Scientist: The target is a putative thioesterase domain-containing protein, possibly just one domain of it. Thioesterases are enzymes that cut thioester bonds.
Target sequence: MSTTERHTLARKLVNFMRDEIPLAQTMDLNLHECDEEHLALVAPLSPNINDKGCAFGGSLVSVMTLNGWSLVELELRMRGLECDVFVGESTVRYLEPVWSDFVSEARLADGADWRTFFSTLATRGRARIEVSCRVPGTSEKPAATLEGRFVAKRRSPDAV

Colleague: The site is mostly a helix running from R115 to R124, flanked by strand residues R126, A127, R128 and R149 and loop residues such as G111, D113 and P157. It is rich in arginine, with small polar threonines and a serine along the helix, and D113 adds a negative charge at one edge.

Scientist: The binder is a 94-residue helical minibinder, and it is the first reference.
Starting sequence: GDESEEEWLARMIPLFMEFSLNANPELKKQYDEWKEEGEKNGDPEKGRKKLHKALFGEDPTRKDVEKILKELLKQYEEDGDTENAEKLKELIAQ

Modelled complex:
């Protein structure tokens, strides 16, 4: 039941990104998979191709960044929390060329957890969380990785 | 000391709740609204239960709370909020 609700919200979130972020529409970003531990997005190669026929590095980092952002945003929406979410900093590694449609998989970085994130958010009105994203390659090693620090800030509730 | 996990939680959870309400006026406002709603509907514990869930989620262990306190302190320090960082250190030392 909560898995079905999570998937529904993930679909809505991907639609929101495509409607509100022109680059997400252009990259043709879509939902690939989600569960309680990870969120994966997929992009076709063709709109994301570079001059050599493989995935453009700018698209790889953009998809991974939106994937990490989406992981945090989805968890906030599951809890009905209205926050602004943005990336604070990230490190991207390009490990092998990507010659096909590609998936980005986002998970919390080792040592991070939602309980501490939400407690900090409640106590301070803002919180940081580390997210690891990866694009699978042709082997067990990824083709690209992103380690990102995302920040959520509670919007002040409107006095209605 | 040699507190059991249950004894540690019973002592630390209320202290952290008080810290959090003092540190965040918007959280305090939300807590007061939950309390008022509960009192109107015959549920005098609603405010406390809602705050507990917001700060700890479900069934926190001592390790869970210790991790919360450590990460919270780290973020206060990173942002230069020395007043709340010192208050939190004093709480942890109890």
């Amino acid at each position: 039941m909560s898995t079905t609700e999570r998937h529904t919200l993930a679909r809505k979130l991907v639609n929101f990104m495509r409607d509100e972020i022109p680059l997400a529409q252009t990259m043709d970003l879509n939902l690939h998979e989600c569960d309680e531990e990870h969120l994966a997005l997929v992009a076709p190669l063709s709109p994301n191709i570079n001059d050599k026929g493989c995935a453009f590095g700018g698209s790889l980092v953009s998809v991974m960044t939106l994937n990490g952002w989406s992981l945090v945003e989805l968890e906030l929406r599951m809890r009905g929390l209205e926050c602004d979410v943005f990336v604070g900093e990230s490190t991207v590694r390009y490990l092998e060329p990507v010659w096909s449609d590609f998936v980005s998989e986002a998970r919390l970085a080792d040592g991070a957890d939602w309980r501490t994130f939400f407690s900090t958010l409640a106590t301070r009105g803002r919180a940081r969380i580390e997210v690891s994203c990866r694009v699978p390659g042709t082997s067990e090693k990824p083709a690209a990785t992103l380690e990102g620090r995302f920040v959520a800030k509670r919007r002040s509730p409107d006095a209605v | 000391g040699d507190e059991s996990e249950e004894e540690w939680l019973a002592r630390m959870i209320p202290l952290f709740m008080e810290f959090s309400l003092n540190a965040n006026p918007e959280l305090k406002k939300q807590y007061d609204e939950w309390k008022e709603e509960g009192e109107k509907n015959g549920d005098p514990e609603k405010g406390r239960k809602k705050l507990h869930k917001a700060l700890f989620g479900e069934d926190p262990t001592r390790k869970d709370v210790e991790k919360i306190l450590k990460e919270l302190l780290k973020q206060y320090e990173e942002d230069g909020d020395t007043e709340n960082a010192e208050k939190l250190k004093e709480l942890i030392a109890q």

Colleague: Its fourth helix supplies most of the contacts, and its first helix lies against the target's T123. Keep in mind that the structures and the changes in binding alike are computed, not measured.

Scientist: Start with E26D. The binder's E26, in helix 2, packs against the target's P157. Is binding tightened or loosened?

Colleague: Loosened, by the look of it, and the predicted loss is large. D26 has no steady contact with the target. Elsewhere, Q75 gains packing on R124, but K67 loses its packing on D113 and E71 loses T116. Aspartate keeps the charge but is shorter, so it may simply not reach. The reference stays as it is.

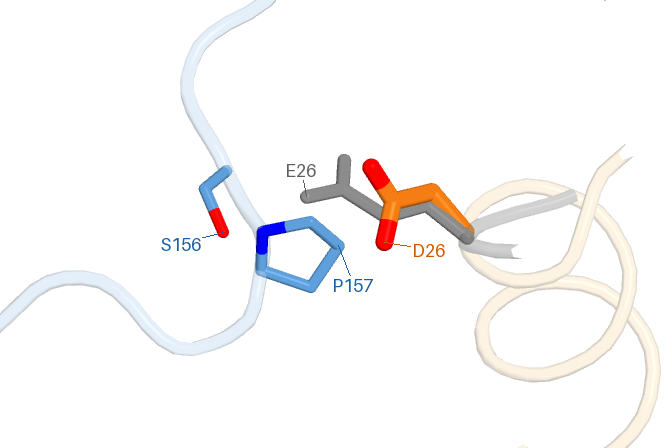
Close-up of E26D, with the old side chain gray, the new one orange, and the target's S156 and P157 blue. These views use one predicted model apiece and draw its polar contacts as dashes; the text follows the consensus of the predictions, so the two can differ.

Scientist: Next is F56I, in helix 3. The backbone of F56 hydrogen-bonds to the target's R115, and its ring has no listed contact. Does the change disrupt the association?

Colleague: Yes, association is predicted to be badly disrupted. The model gives no trustworthy placement for this design, so no new contacts can be read. Isoleucine is greasy too, but smaller and not aromatic; the ring may help hold this part of the binder in shape. The reference is unchanged.

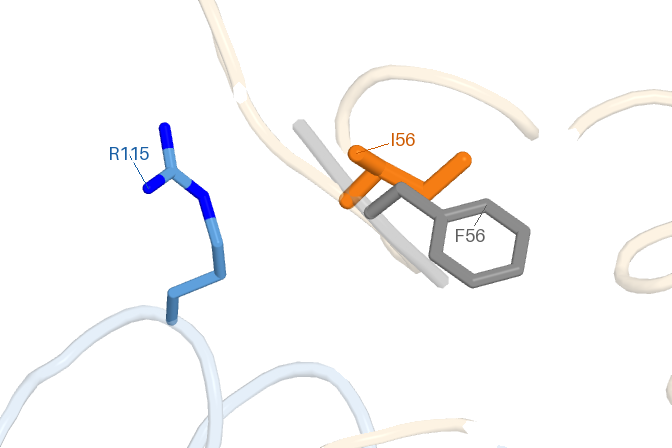
Close-up of F56I, with the target's R115 drawn.

Scientist: Now D64P, in helix 4. D64 packs on R115 and forms a salt bridge with it. Would you expect the change to destabilise the complex?

Colleague: Yes, the complex is likely destabilised, and severely. Again the predicted pose is too uncertain to give contacts. Proline has no charge to offer R115 and often fits poorly in helices; either could contribute, and this design can't separate them. D64 stays.

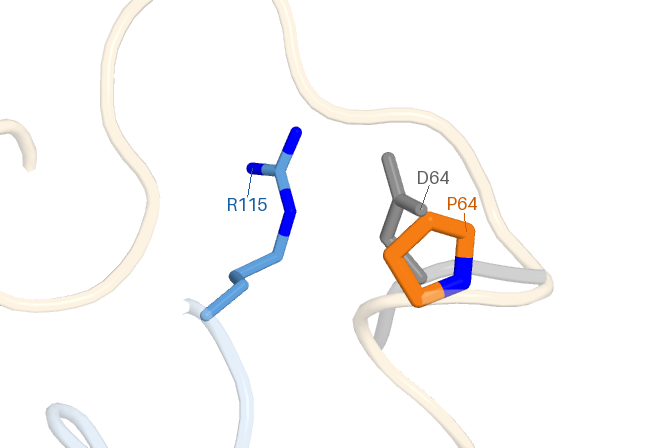
Close-up of D64P, the variant laid onto the earlier design's pose, with the target's R115 drawn.

Scientist: Then E5D, in helix 1. E5 has no steady contact with the target. Is the change deleterious to binding?

Colleague: No; it is predicted to be advantageous, by a plain margin. D5 doesn't touch the target steadily either, and no other contact shifts, so the contacts don't explain the gain. E5D is carried forward, and the design containing it becomes the reference.

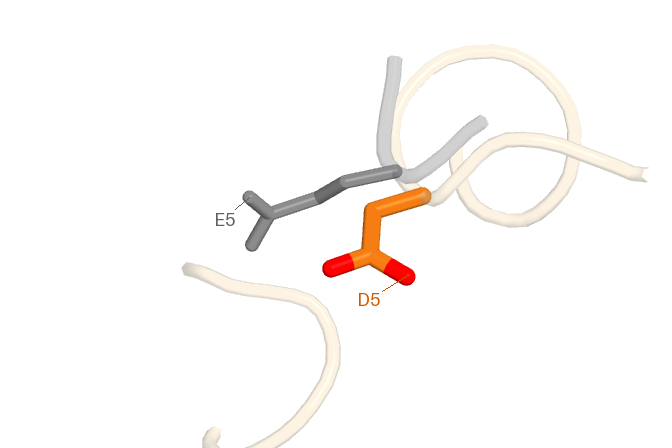
Close-up of E5D, with no target residue near enough to be drawn.

Scientist: On that reference, take E78R. E78, in helix 4, forms salt bridges with the target's R128 and R149. How does the change compare?

Colleague: It probably underperforms the reference by a wide margin. No reliable pose emerges, so the new side chain's contacts are unknown. The likely reason is charge: arginine replaces an acid where the target already presents arginines, so attraction would become repulsion. E78 stays.

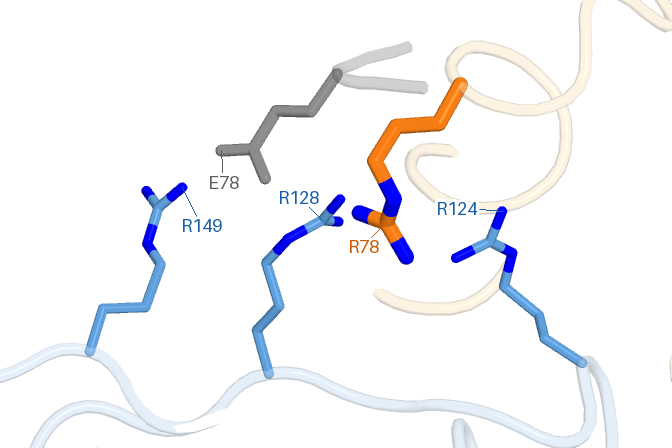
Close-up of E78R, the variant laid onto the earlier design's pose, with the target's R124, R128 and R149 drawn.

Scientist: What about E58G, in the loop before helix 4? E58 hydrogen-bonds to R115 through its backbone. Is binding tightened or loosened?

Colleague: Loosened, by the look of it, and heavily. The prediction doesn't settle on a dependable pose. Glycine still has a backbone, so the hydrogen bond isn't ruled out by chemistry alone, but glycine is more flexible and may hold the loop less firmly. The reference keeps E58.

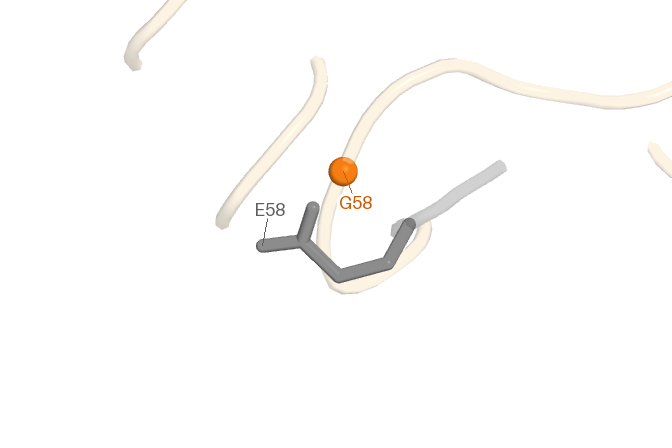
Close-up of E58G, the variant laid onto the earlier design's pose, with no target residue near enough to be drawn.

Scientist: Next, L72T. L72, in helix 4, packs on the target's T120, T123 and R124. Does the change disrupt the association?

Colleague: No, association is predicted to be promoted, by a plain margin. T72 hydrogen-bonds to T120 and still packs on T123 and R124. F16 now packs on T123, while Q75 packs on T120 and hydrogen-bonds to R124; N24 loses a hydrogen bond to the backbone of T123. A small polar side chain probably suits these polar neighbours better than a greasy one. L72T is carried forward, so the reference now has E5D/L72T.

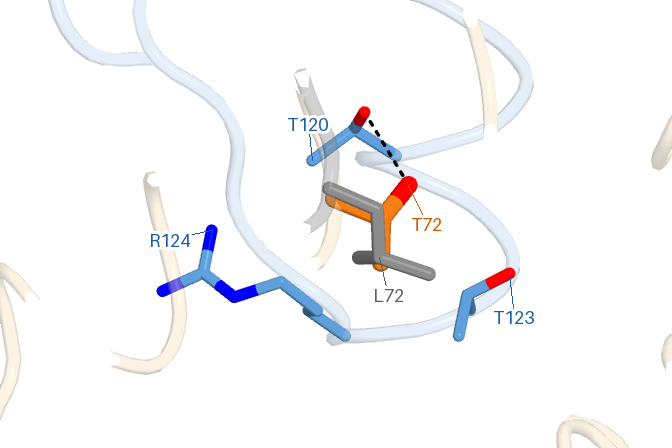
Close-up of L72T, with the target's T120, T123 and R124 drawn.

Scientist: With T72 in place, consider Q75R. Q75, also in helix 4, packs on T120, R124 and R128, and its side chain hydrogen-bonds to R124 and to the backbone of R128. Would you expect the complex to be destabilised?

Colleague: Yes, likely destabilised, and by a lot. R75 keeps only the packing on R124 and sits close to R128, where like charges should repel. L27 gains packing on T123, but F16 and F19 lose theirs, and S20 loses its hydrogen bond there. Q75 stays.

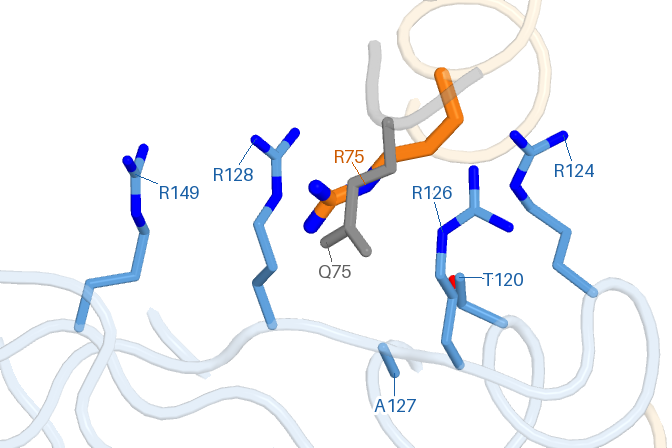
Close-up of Q75R, with the target's T120, R124, R126, A127, R128 and R149 drawn.

Scientist: Try the opposite charge at the same position: Q75D. Is it deleterious?

Colleague: Yes, deleterious according to the prediction, though less severely than Q75R. D75 does form a salt bridge with R128 and packs on T120 and R124. But the hydrogen bonds made by glutamine are gone, F19 and S20 no longer pack on T123, and T72 loses its bond to T120; N24 gains one to the backbone of T123. Aspartate is shorter than glutamine, and its one salt bridge may not repay those losses. The reference holds.

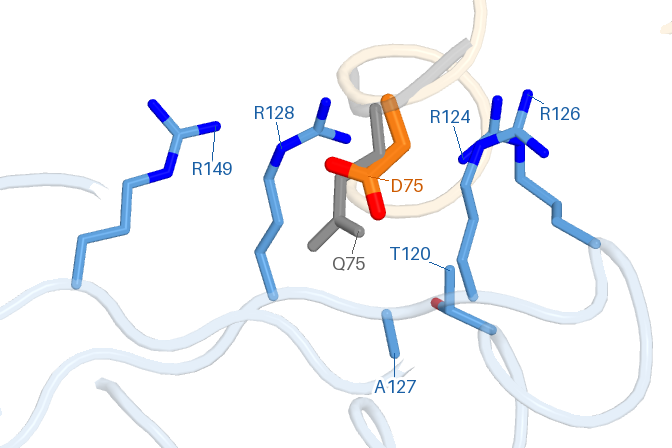
Close-up of Q75D, with the target's T120, R124, R126, A127, R128 and R149 drawn.

Scientist: Back to helix 3 with F56W. F56 still offers R115 its backbone hydrogen bond. How does tryptophan compare?

Colleague: It probably matches the reference. W56 keeps the backbone bond to R115, and the one listed loss is T72's packing on T123. Tryptophan is also a large aromatic, which may be why it is tolerated where isoleucine isn't. With no predicted gain, it isn't carried forward.

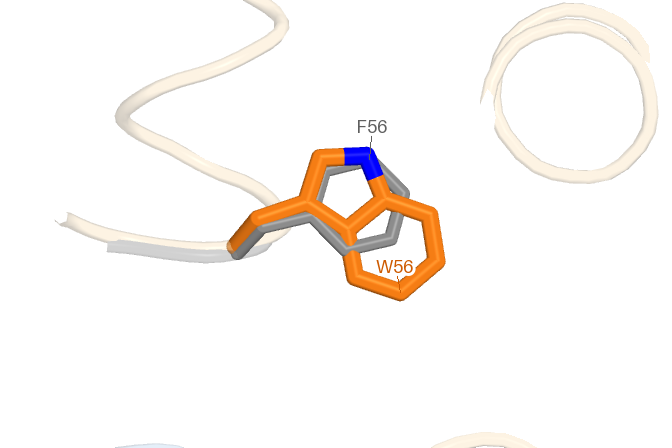
Close-up of F56W, with no target residue near enough to be drawn.

Scientist: Next is N24H, in the loop after helix 1. The side chain of N24 hydrogen-bonds to the backbone of A122, and the residue packs on T123. Is binding tightened or loosened?

Colleague: Loosened, by the look of it, and strongly. H24 bonds to the backbone of T123 instead and packs on T123 and R124. Meanwhile F16 and F19 lose their packing on T123, and S20 its hydrogen bond. Histidine is bulkier than asparagine, and may push helix 1 away from T123. N24 stays.

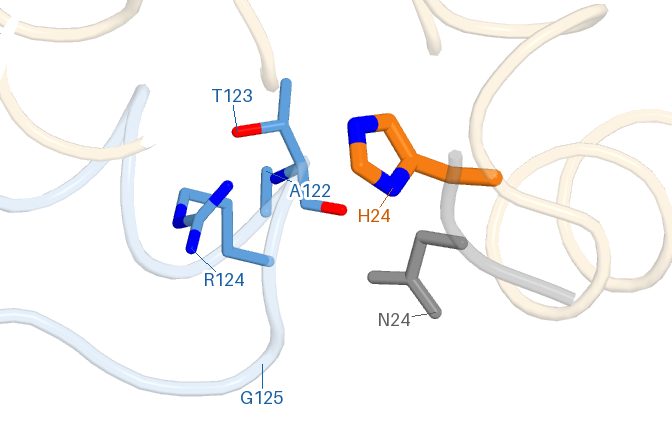
Close-up of N24H, with the target's A122, T123, R124 and G125 drawn.

Scientist: Now T72Y. T72 hydrogen-bonds to T120 and packs on T123 and R124. Does tyrosine disrupt the association?

Colleague: Yes, the prediction is strong disruption, even though Y72 itself touches more. It hydrogen-bonds to S119, including its backbone, and to T123, and packs on S119, T120, T123 and R124. L27 and L55 also gain packing on T123, but F16 and F19 lose theirs, and S20 loses its hydrogen bond. Tyrosine's size probably costs more around it than its own contacts return. The reference keeps T72.

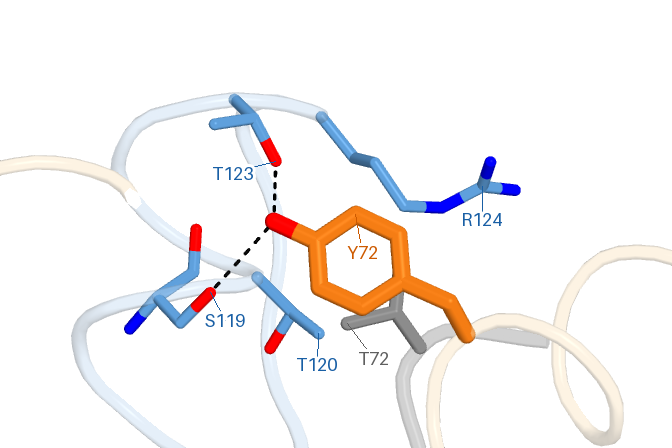
Close-up of T72Y, with the target's S119, T120, T123 and R124 drawn.

Scientist: Then A23Q, near the end of helix 1. A23 makes only a glancing contact with T123. Would you expect the complex to be destabilised?

Colleague: No, complex stability likely stays the same. Q23 packs on T123, but N24 and T72 stop packing there, and Q75 loses its hydrogen bond to R124. The longer side chain's gain seems to be offset by those losses. The reference keeps A23.

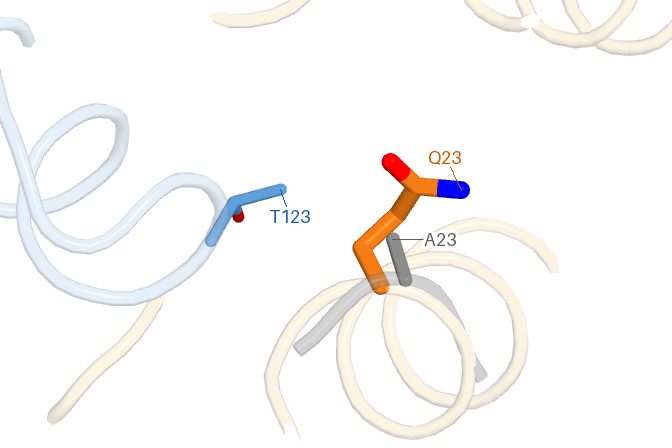
Close-up of A23Q, with the target's T123 drawn.

Scientist: Next, F19I, also in helix 1. F19 packs on T123. Is the change deleterious?

Colleague: Yes, deleterious, with a large predicted loss. I19 has no steady contact with the target. S20 and T72 lose their hydrogen bonds to T123 and T120, and N24 switches from the backbone of A122 to that of T123; L55 gains packing on T123. Isoleucine is smaller than phenylalanine and lacks its flat ring, so it probably can't cover T123. F19 stays.

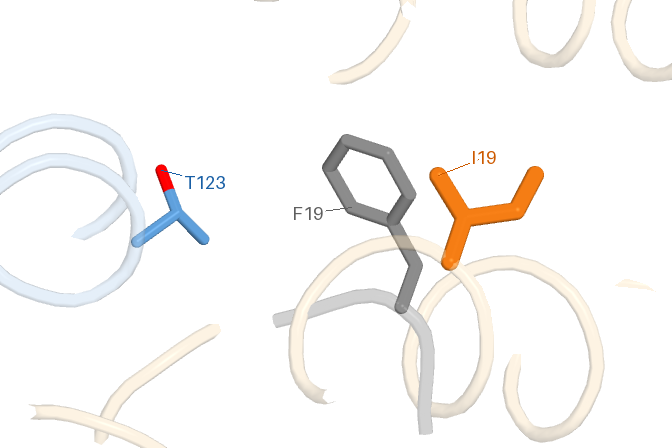
Close-up of F19I, with the target's T123 drawn.

Scientist: Position 75 again, now without charge: Q75M. Glutamine's contacts are as before. How does methionine compare?

Colleague: It probably underperforms the reference by a wide margin. M75 packs on T120, R124 and R126 but loses both of glutamine's hydrogen bonds. E71 gains a salt bridge with R128, yet K74 brings a like charge close to it, and F16, F19 and S20 lose contacts with T123. Methionine is similar in length but can't replace the polar end of glutamine. The reference is unchanged.

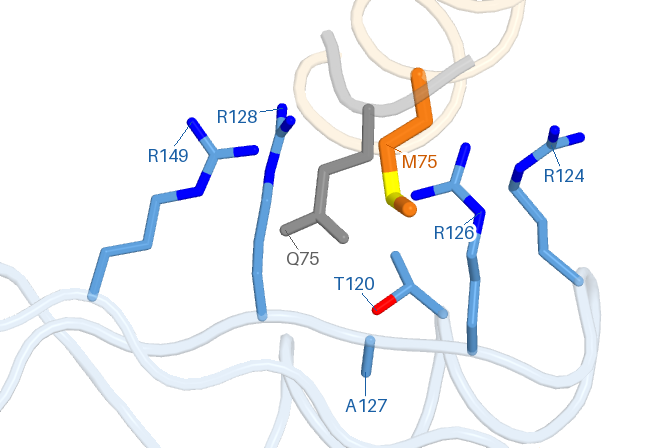
Close-up of Q75M, with the target's T120, R124, R126, A127, R128 and R149 drawn.

Scientist: And I68N, in helix 4? I68 packs on R115 and S119. Is binding tightened or loosened?

Colleague: Loosened, by the look of it, and greatly. N68 hydrogen-bonds to T116 and S119 and still packs on S119, but loses R115. K67 stops packing on D113, and Q75 loses its bond to R124; N24 and L55 gain contacts with T123 and A122. Asparagine is smaller and more polar, so the new bonds may not make up for the greasy packing. I68 stays.

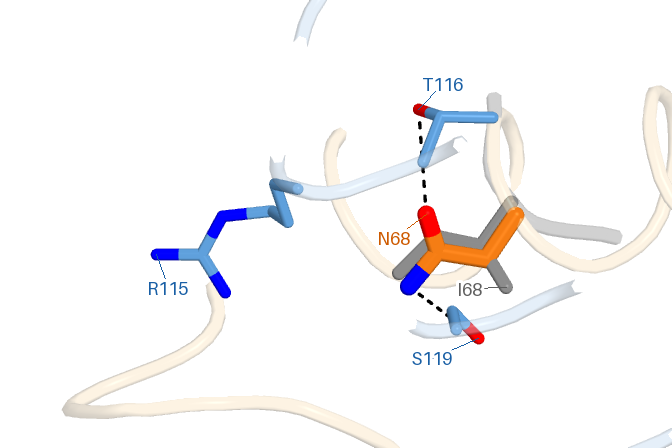
Close-up of I68N, with the target's R115, T116 and S119 drawn.

Scientist: So which design comes out best?

Colleague: The one carrying E5D/L72T, predicted to be better than the start, with a confidently modelled interface.
Final sequence: GDESDEEWLARMIPLFMEFSLNANPELKKQYDEWKEEGEKNGDPEKGRKKLHKALFGEDPTRKDVEKILKETLKQYEEDGDTENAEKLKELIAQ

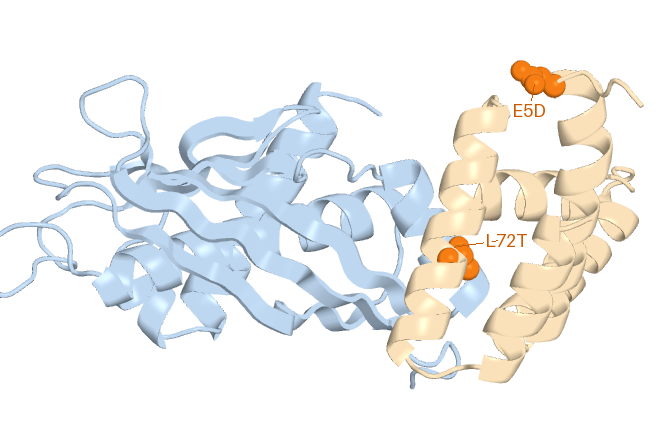
The whole final complex, with the target pale blue, the binder pale orange, and the side chains that differ from the start shown as orange spheres.

Scientist: What does this target want from a binder?

Colleague: The predictions favor acids facing its arginines: D64 at R115 and E78 at R128 and R149. D79, paired with R124, R126 and R128, fits the same pattern but is untested. Avoid placing positive charge there, as both Q75R and E78R suggest. An acid isn't always the answer, though: position 75 favors glutamine, long and neutral with a polar end, over arginine, aspartate or methionine.

Along the threonine face, position 72 favors small, polar threonine over leucine, and bulky tyrosine fares far worse. F19 and N24 look hard to replace near T123, at least by isoleucine and histidine, while position 23 accepts alanine or glutamine. I68 favors greasy packing over asparagine's hydrogen bonds.

Some positions seem to matter through reach or shape. Glutamate beats the shorter aspartate at 26 and flexible glycine at 58, and position 56 accepts phenylalanine or tryptophan but not isoleucine. E5D helps for reasons the contacts don't show. The broader lesson is to judge a change by the whole interface: T72Y gains contacts of its own and is still predicted to bind much worse.